Scientist: The target is the SCP2 domain-containing protein from Mycolicibacterium goodii: MLREQITALAGAANTRRVAGWTGAVAIVVGEHHWVTCVVGPSAVELSDRSITAPTTLRASSFAALHRWLIDGVDYTHLVASGEFTVLGVYFDVLLLSKVLGLRPDRKASVSR

The starting nanobody, numbered sequentially, is: EVQLVESGGGLVQAGGSLRLSCVASGILVEFSVLAWYRQPPGNERDWVATIGGDRTYYADSVKGRFTVSRDNAKNTLYLQMNSLEPEDTATYYCWDVFEEIWGQGTLVTVSS

In silico complex, binder last:
Amino acid sequence: MLREQITALAGAANTRRVAGWTGAVAIVVGEHHWVTCVVGPSAVELSDRSITAPTTLRASSFAALHRWLIDGVDYTHLVASGEFTVLGVYFDVLLLSKVLGLRPDRKASVSR
Amino acid sequence: EVQLVESGGGLVQAGGSLRLSCVASGILVEFSVLAWYRQPPGNERDWVATIGGDRTYYADSVKGRFTVSRDNAKNTLYLQMNSLEPEDTATYYCWDVFEEIWGQGTLVTVSS
Repeated sequence: MLREQITALAGAANTRRVAGWTGAVAIVVGEHHWVTCVVGPSAVELSDRSITAPTTLRASSFAALHRWLIDGVDYTHLVASGEFTVLGVYFDVLLLSKVLGLRPDRKASVSR
Repeated sequence: EVQLVESGGGLVQAGGSLRLSCVASGILVEFSVLAWYRQPPGNERDWVATIGGDRTYYADSVKGRFTVSRDNAKNTLYLQMNSLEPEDTATYYCWDVFEEIWGQGTLVTVSS
């Protein structure tokens, strides 16, 4: 469910929403690497391998990831609750959220 | 309400330099991801440069000639354009990645 969801979000990603930003965010659950999102100029690729990324998003549990990826809870609320920790460059998680469509745009009425 | 106002455009000879400004209100440029785009006559908008945090990104066509920067005290984004060429002729826009707001643009004409 979660892996299928993030795969679908990466497949529908719109990299033009982040104006030329490229980067990588490693997503970790507890102490274990789950997936690294690699944002290139035109596509988002997912790697099951732990690759070097400047930023790590640590989820306390898979339930926290479910709240983000499925329930549509904004990641900043999950940081505030302690369910998410951002290690490194915190702008990168915001940019990843935008490219994956997990953050409403200014005039969006519906978010995924 | 977020507003972005570009200025500093004009007519310049090839090989010359020009500095564009984008004054922001309703956001703080220090905590934003901001970009420059340009629209050549009769063409679509093309990405030029982006600044966010301590990182800058440039389109290949402007690398080494253009520099994006900001002045947090003046809440202003800058684009320093050097070694200008006739193909740099365009209306230049600033754009906020998070708010998805455009400025009104400033025209740059580079004559041979």

Colleague: Every structure and binding outcome here is predicted by modelling the complex, not measured.

Scientist: Evaluate V97F with I101T against the starting design. In the binder's CDR3, V97 rests against target K98, while I101 has no steady contact.

Colleague: The variant probably underperforms, and it has no reliable modelled placement. Phenylalanine may be too bulky beside K98, though either swap could be responsible.

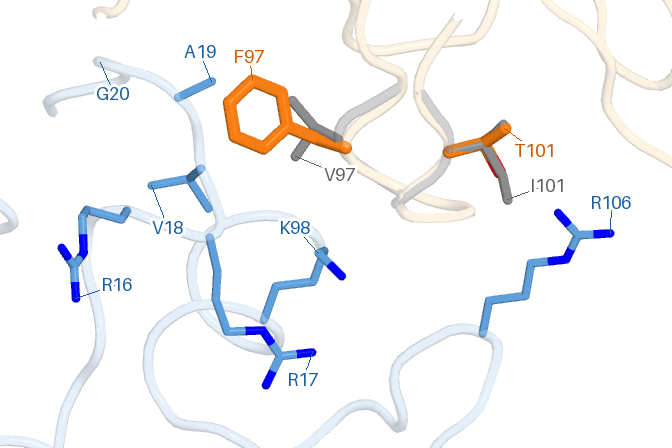
V97F and I101T overlaid on the earlier pose near target K98, with old side chains gray, new ones orange and target residues blue. The close-ups each come from a single predicted structure, whose polar contacts are dashed; the discussion ignores those that don't recur across predictions.

Scientist: Does V97L with F98W lose affinity? Binder F98, also in CDR3, lies against the target's helical F91, L94 and L95.

Colleague: Yes, affinity is predicted to fall, and the docking is uncertain. Both swaps add bulk, which may crowd this surface.

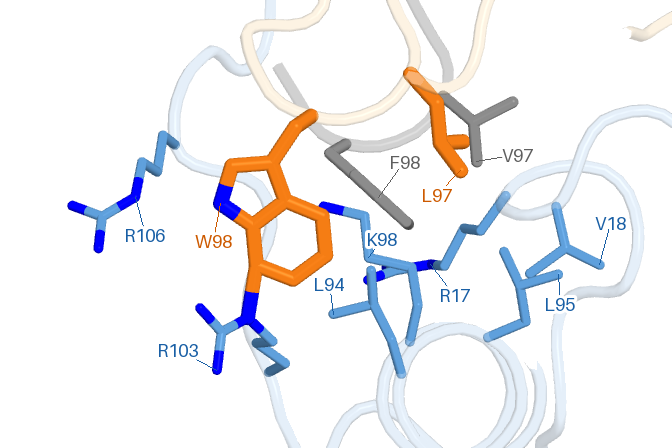
V97L and F98W near target L94, L95 and K98.

Scientist: Would W95D with E100R be a stronger or weaker candidate? In CDR3, W95 grazes target A19, and E100 forms a salt bridge with target K98.

Colleague: Weaker, it seems, without a dependable pose. Arginine would face a like charge at K98, a plausible cost, though the aspartate could also contribute.

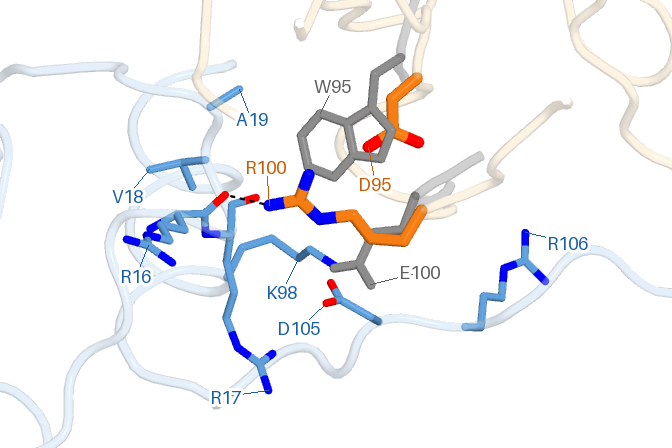
W95D and E100R near target A19 and K98.

Scientist: Is F31L with T50N likely to strengthen binding? CDR1's F31 brushes target F91, and CDR2's T50 hydrogen-bonds to the backbone of target A19.

Colleague: No, it probably weakens it, and no convincing complex emerges. Asparagine can hydrogen-bond too, but its different shape may not suit that loop.

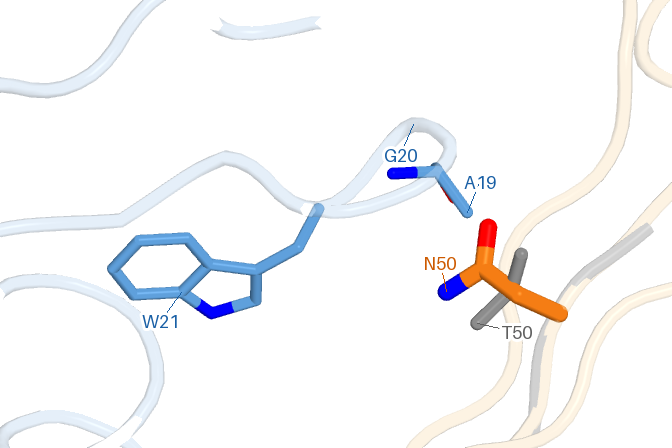
T50N overlaid on the earlier pose near target A19, G20 and W21.

Scientist: How does F31Y with A35D compare? Like F31, CDR1's A35 makes only glancing contact, in its case with target A19.

Colleague: It probably underperforms the starting design, with its position unresolved. Aspartate may put an unpartnered charge beside a nonpolar residue.

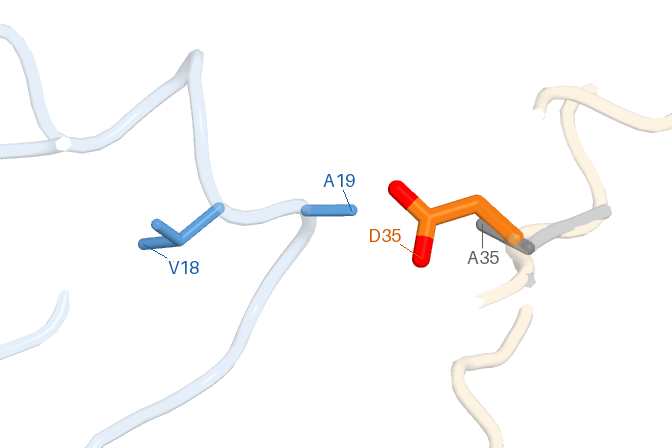
A35D overlaid on the earlier pose near target V18 and A19.

Scientist: Does R55I with E99Q lose affinity? CDR2's R55 makes a salt bridge with target D92, and CDR3's E99 skims target R106.

Colleague: Yes, the prediction is a loss, with no trustworthy pose. Isoleucine cannot pair with D92, which may matter, but both swaps remove a charge.

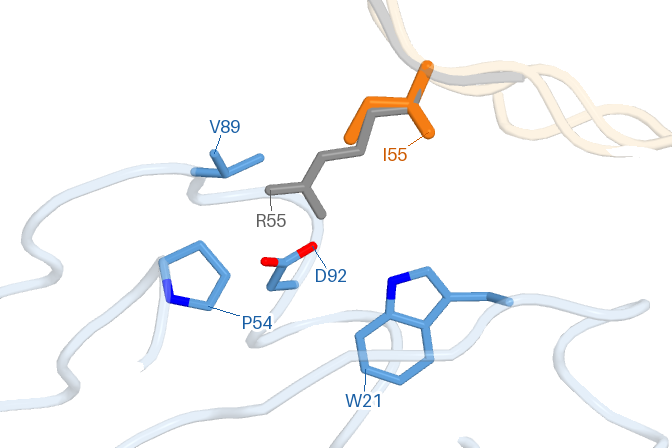
R55I overlaid on the earlier pose near target W21 and D92.

Scientist: Would F31Y with W95R be stronger or weaker? The old residues lightly touch target F91 and A19, respectively.

Colleague: Weaker, it seems, and the model cannot place it firmly. Arginine might be unwelcome near the target's positive R16 and R17.

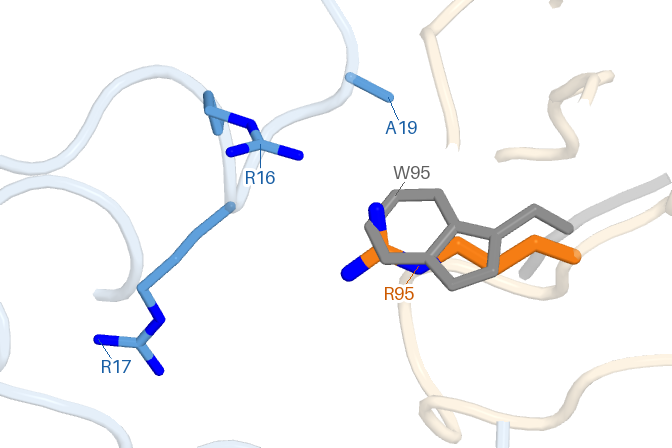
W95R near target R16, R17 and A19.

Scientist: Is T50P with E100N likely to strengthen binding? These positions hold the hydrogen bond to target A19 and the bridge to target K98.

Colleague: No, it probably weakens it, leaving the arrangement unclear. Proline cannot donate a hydrogen bond and asparagine has no charge, so both links may go.

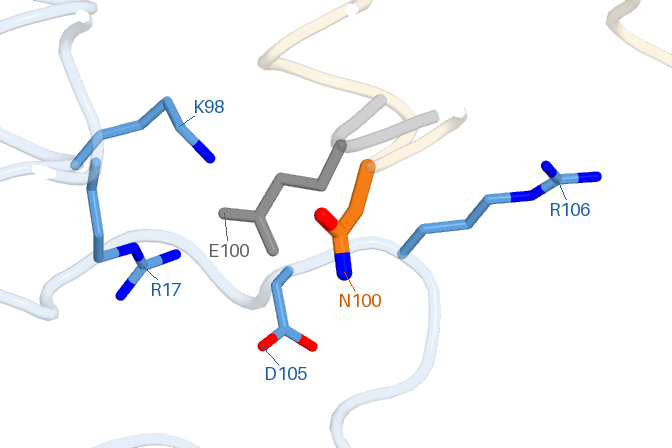
E100N overlaid on the earlier pose near target R17, K98 and R106.

Scientist: Evaluate R55H with W95Y, replacing the partner of target D92 and the ring grazing target A19.

Colleague: It probably underperforms, without a settled pose. Histidine is shorter than arginine and mostly neutral, so it may serve D92 poorly.

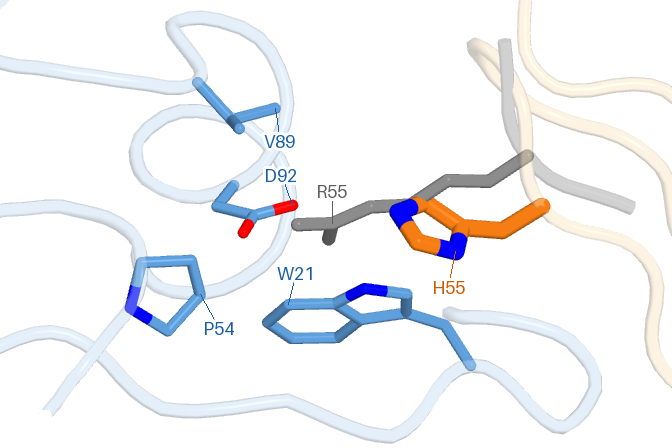
R55H near target W21 and D92.

Scientist: Does G53F with E100Y lose affinity? CDR2's G53 only just reaches target F91, while E100 pairs with target K98.

Colleague: Yes, it is expected to, and its placement is doubtful. The salt bridge becomes impossible, and a ring may not fit where glycine sits.

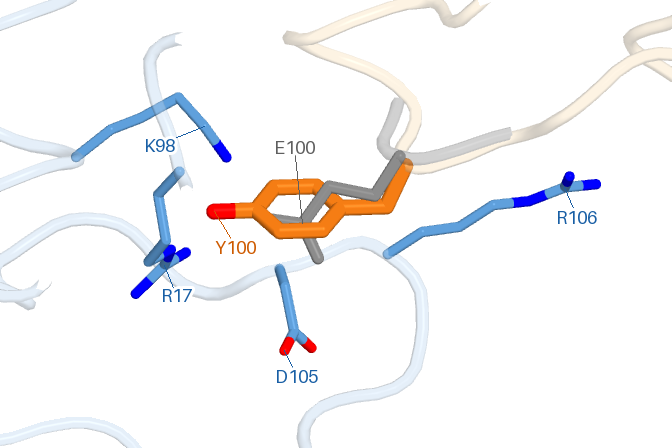
E100Y overlaid on the earlier pose near target K98, D105 and R106.

Scientist: Would F98N with I101V be stronger or weaker? F98 covers target F91, L94 and L95, and I101 has no regular partner.

Colleague: Neither, as modelled, so the starting design remains the current lead. N98 keeps only L94 of those but hydrogen-bonds to target R103, and E100 gains a hydrogen bond to the target's R106 backbone. V101 stays uninvolved. Polar contacts may offset the lost packing.

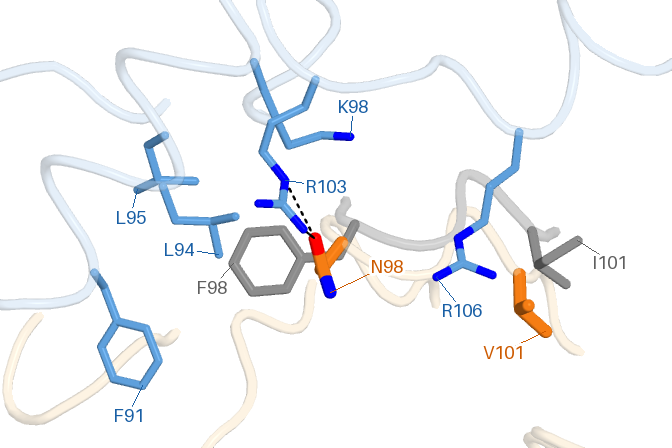
F98N and I101V near target F91, L94, L95 and R103.

Scientist: Is F98M with E99M likely to strengthen binding? That replaces the same ring and the glutamate skimming target R106.

Colleague: Yes, the predicted gain is large, and this becomes the current lead. M98 sits against target L94, M99 hydrogen-bonds through its backbone to target R106, and E100 bonds to R106's backbone. Flexible methionines may let CDR3 settle against that loop, though neither can be credited alone.

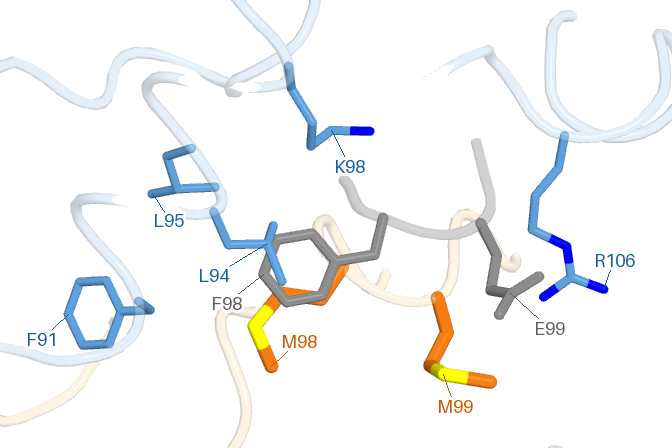
F98M and E99M near target L94, K98 and R106.

Scientist: Evaluate Y57N with E100K against that lead. CDR2's Y57 lies along target G20, W21 and T22, hydrogen-bonding to T22's backbone. E100 now bridges to target R17 and K98 and contacts R106, but sits near the like-charged D105.

Colleague: It probably underperforms by a wide margin, with no credible pose. Lysine might suit D105, but it would face positive neighbours, while asparagine gives up the ring's broad surface.

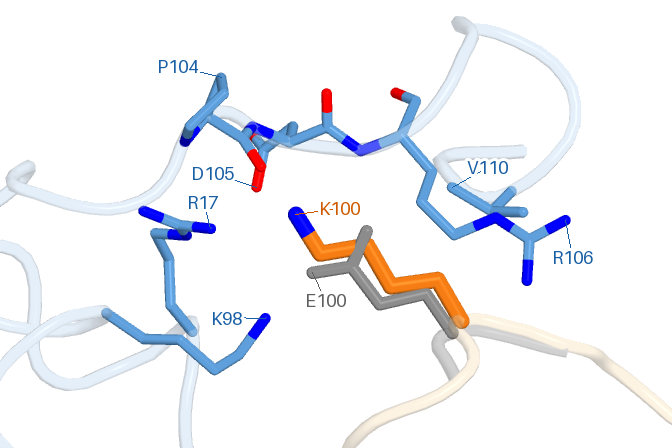
E100K overlaid on the earlier pose near target R17, K98, D105 and R106.

Scientist: Does F31L with W95Y lose affinity? In the current lead, neither old residue touches the target consistently.

Colleague: No, it gains predicted affinity and becomes the lead. L31's backbone hydrogen-bonds to target Y90, and V97 picks up target A19. Y95 has no steady contact, so any role it plays is unexplained. Both swaps appeared in weaker variants earlier, suggesting that their partners or the surrounding sequence matter.

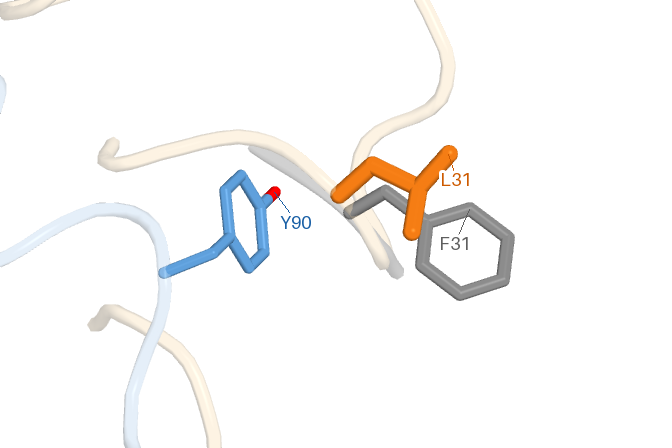
F31L near target Y90.

Scientist: Would R55L with Y57I be stronger or weaker? R55 still pairs with target D92, and Y57 meets target G20, W21 and the T22 backbone.

Colleague: Much weaker, it seems, and the binding mode is uncertain. These aliphatic side chains supply neither a charge for D92 nor a flat face for W21, and either loss could matter.

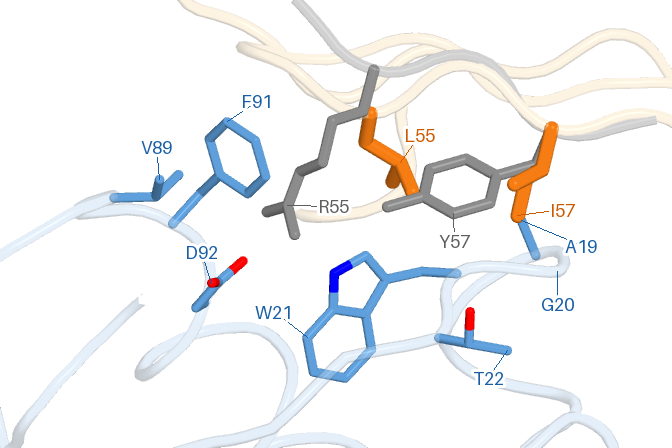
R55L and Y57I overlaid on the earlier pose near target W21, T22 and D92.

Scientist: Is G52P with Y57F likely to strengthen binding? CDR2's G52 brushes target F91, and Y57 has those same loop contacts.

Colleague: Yes, likely, and it becomes the current lead. The pose shifts, with P52 against target F91 and L95, and F57 against W21 and T22 without the hydrogen bond. Binder T50 gains packing with target A19, V97 leaves A19, and both V97 and M98 meet target K98. Proline may fill out the hydrophobic contact, while position 57 appears to need its ring more than its hydroxyl.

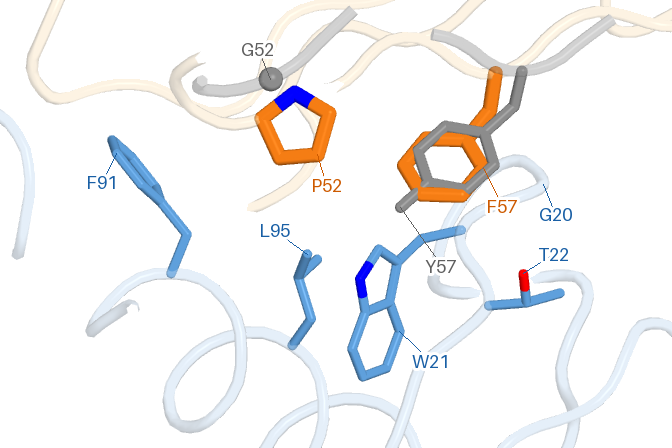
G52P and Y57F near target W21, T22, F91 and L95.

Scientist: How does I27V with G53A compare? CDR1's I27 grazes target S109 and V110, and G53 grazes target F91.

Colleague: It probably falls far below the current lead. V27 has no steady contact, although A53 meets F91 and M99 reaches target V110. The contacts do not explain so large a drop. Position 53 may need glycine's backbone freedom, which would also fit G53F.

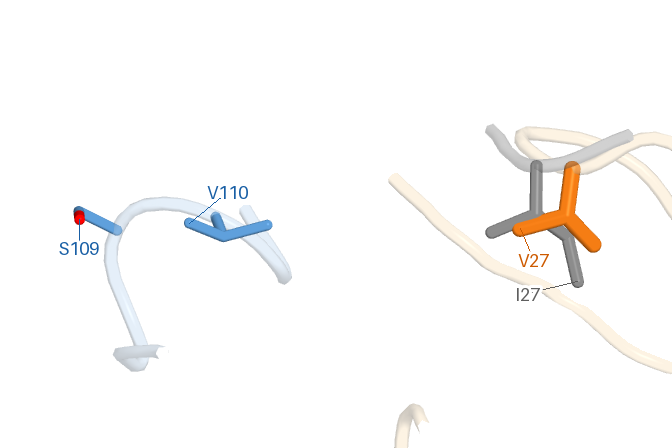
I27V near target S109 and V110.

Scientist: Does L28P with D96E lose affinity? CDR1's L28 lightly touches target S109, and CDR3's D96 has no regular contact.

Colleague: No, predicted affinity is about the same, and the lead is unchanged. Neither new residue engages the target steadily, which may explain the tolerance.

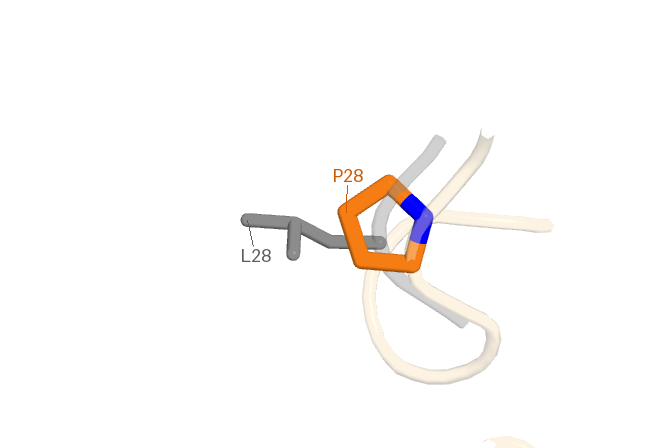
L28P, with no target residue close enough to draw.

Scientist: Which design is best overall?

Colleague: The one carrying F31L, G52P, Y57F, W95Y, F98M and E99M. It is predicted to bind far better than the start, with a confidently modelled interface. Its sequence is: EVQLVESGGGLVQAGGSLRLSCVASGILVELSVLAWYRQPPGNERDWVATIPGDRTFYADSVKGRFTVSRDNAKNTLYLQMNSLEPEDTATYYCYDVMMEIWGQGTLVTVSS

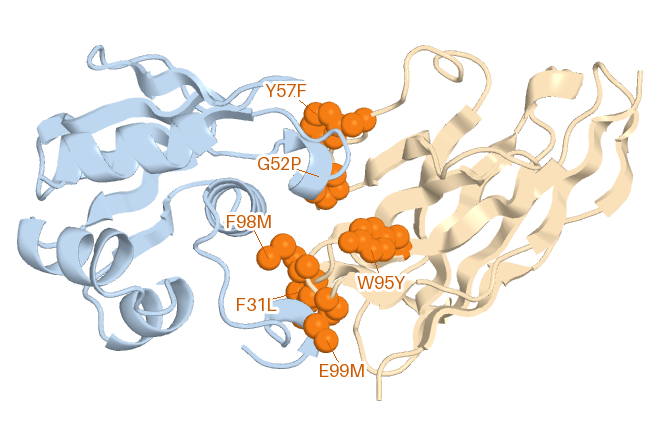
The final complex, with the target pale blue, the binder pale orange and changed side chains as orange spheres.

Scientist: What does this target want from a binder?

Colleague: The predictions favor compact nonpolar side chains, binder V33 and P52, against the target's helical F91 and L95. At the target's A19 to T22 loop, they favor framework Y37 and W47 against A19, hydrogen bonds from W47 and T50 to its backbone, and an aromatic ring at binder position 57 beside W21.

In CDR3, they favor a small V97 by target V18 and K98, and an acidic E100 paired with K98. Flexible methionines suit positions 98 and 99, with M98 against target L94, K98 and R103, and M99 against K107.

They argue against removing E100's negative charge, enlarging V97 or G53, losing the ring at 57, replacing T50, or adding charge at 35 or 95. Every variant replacing R55 also fares worse, although its bridge to target D92 is not among the final design's main contacts. Since all swaps come in pairs, each single-position preference remains an inference.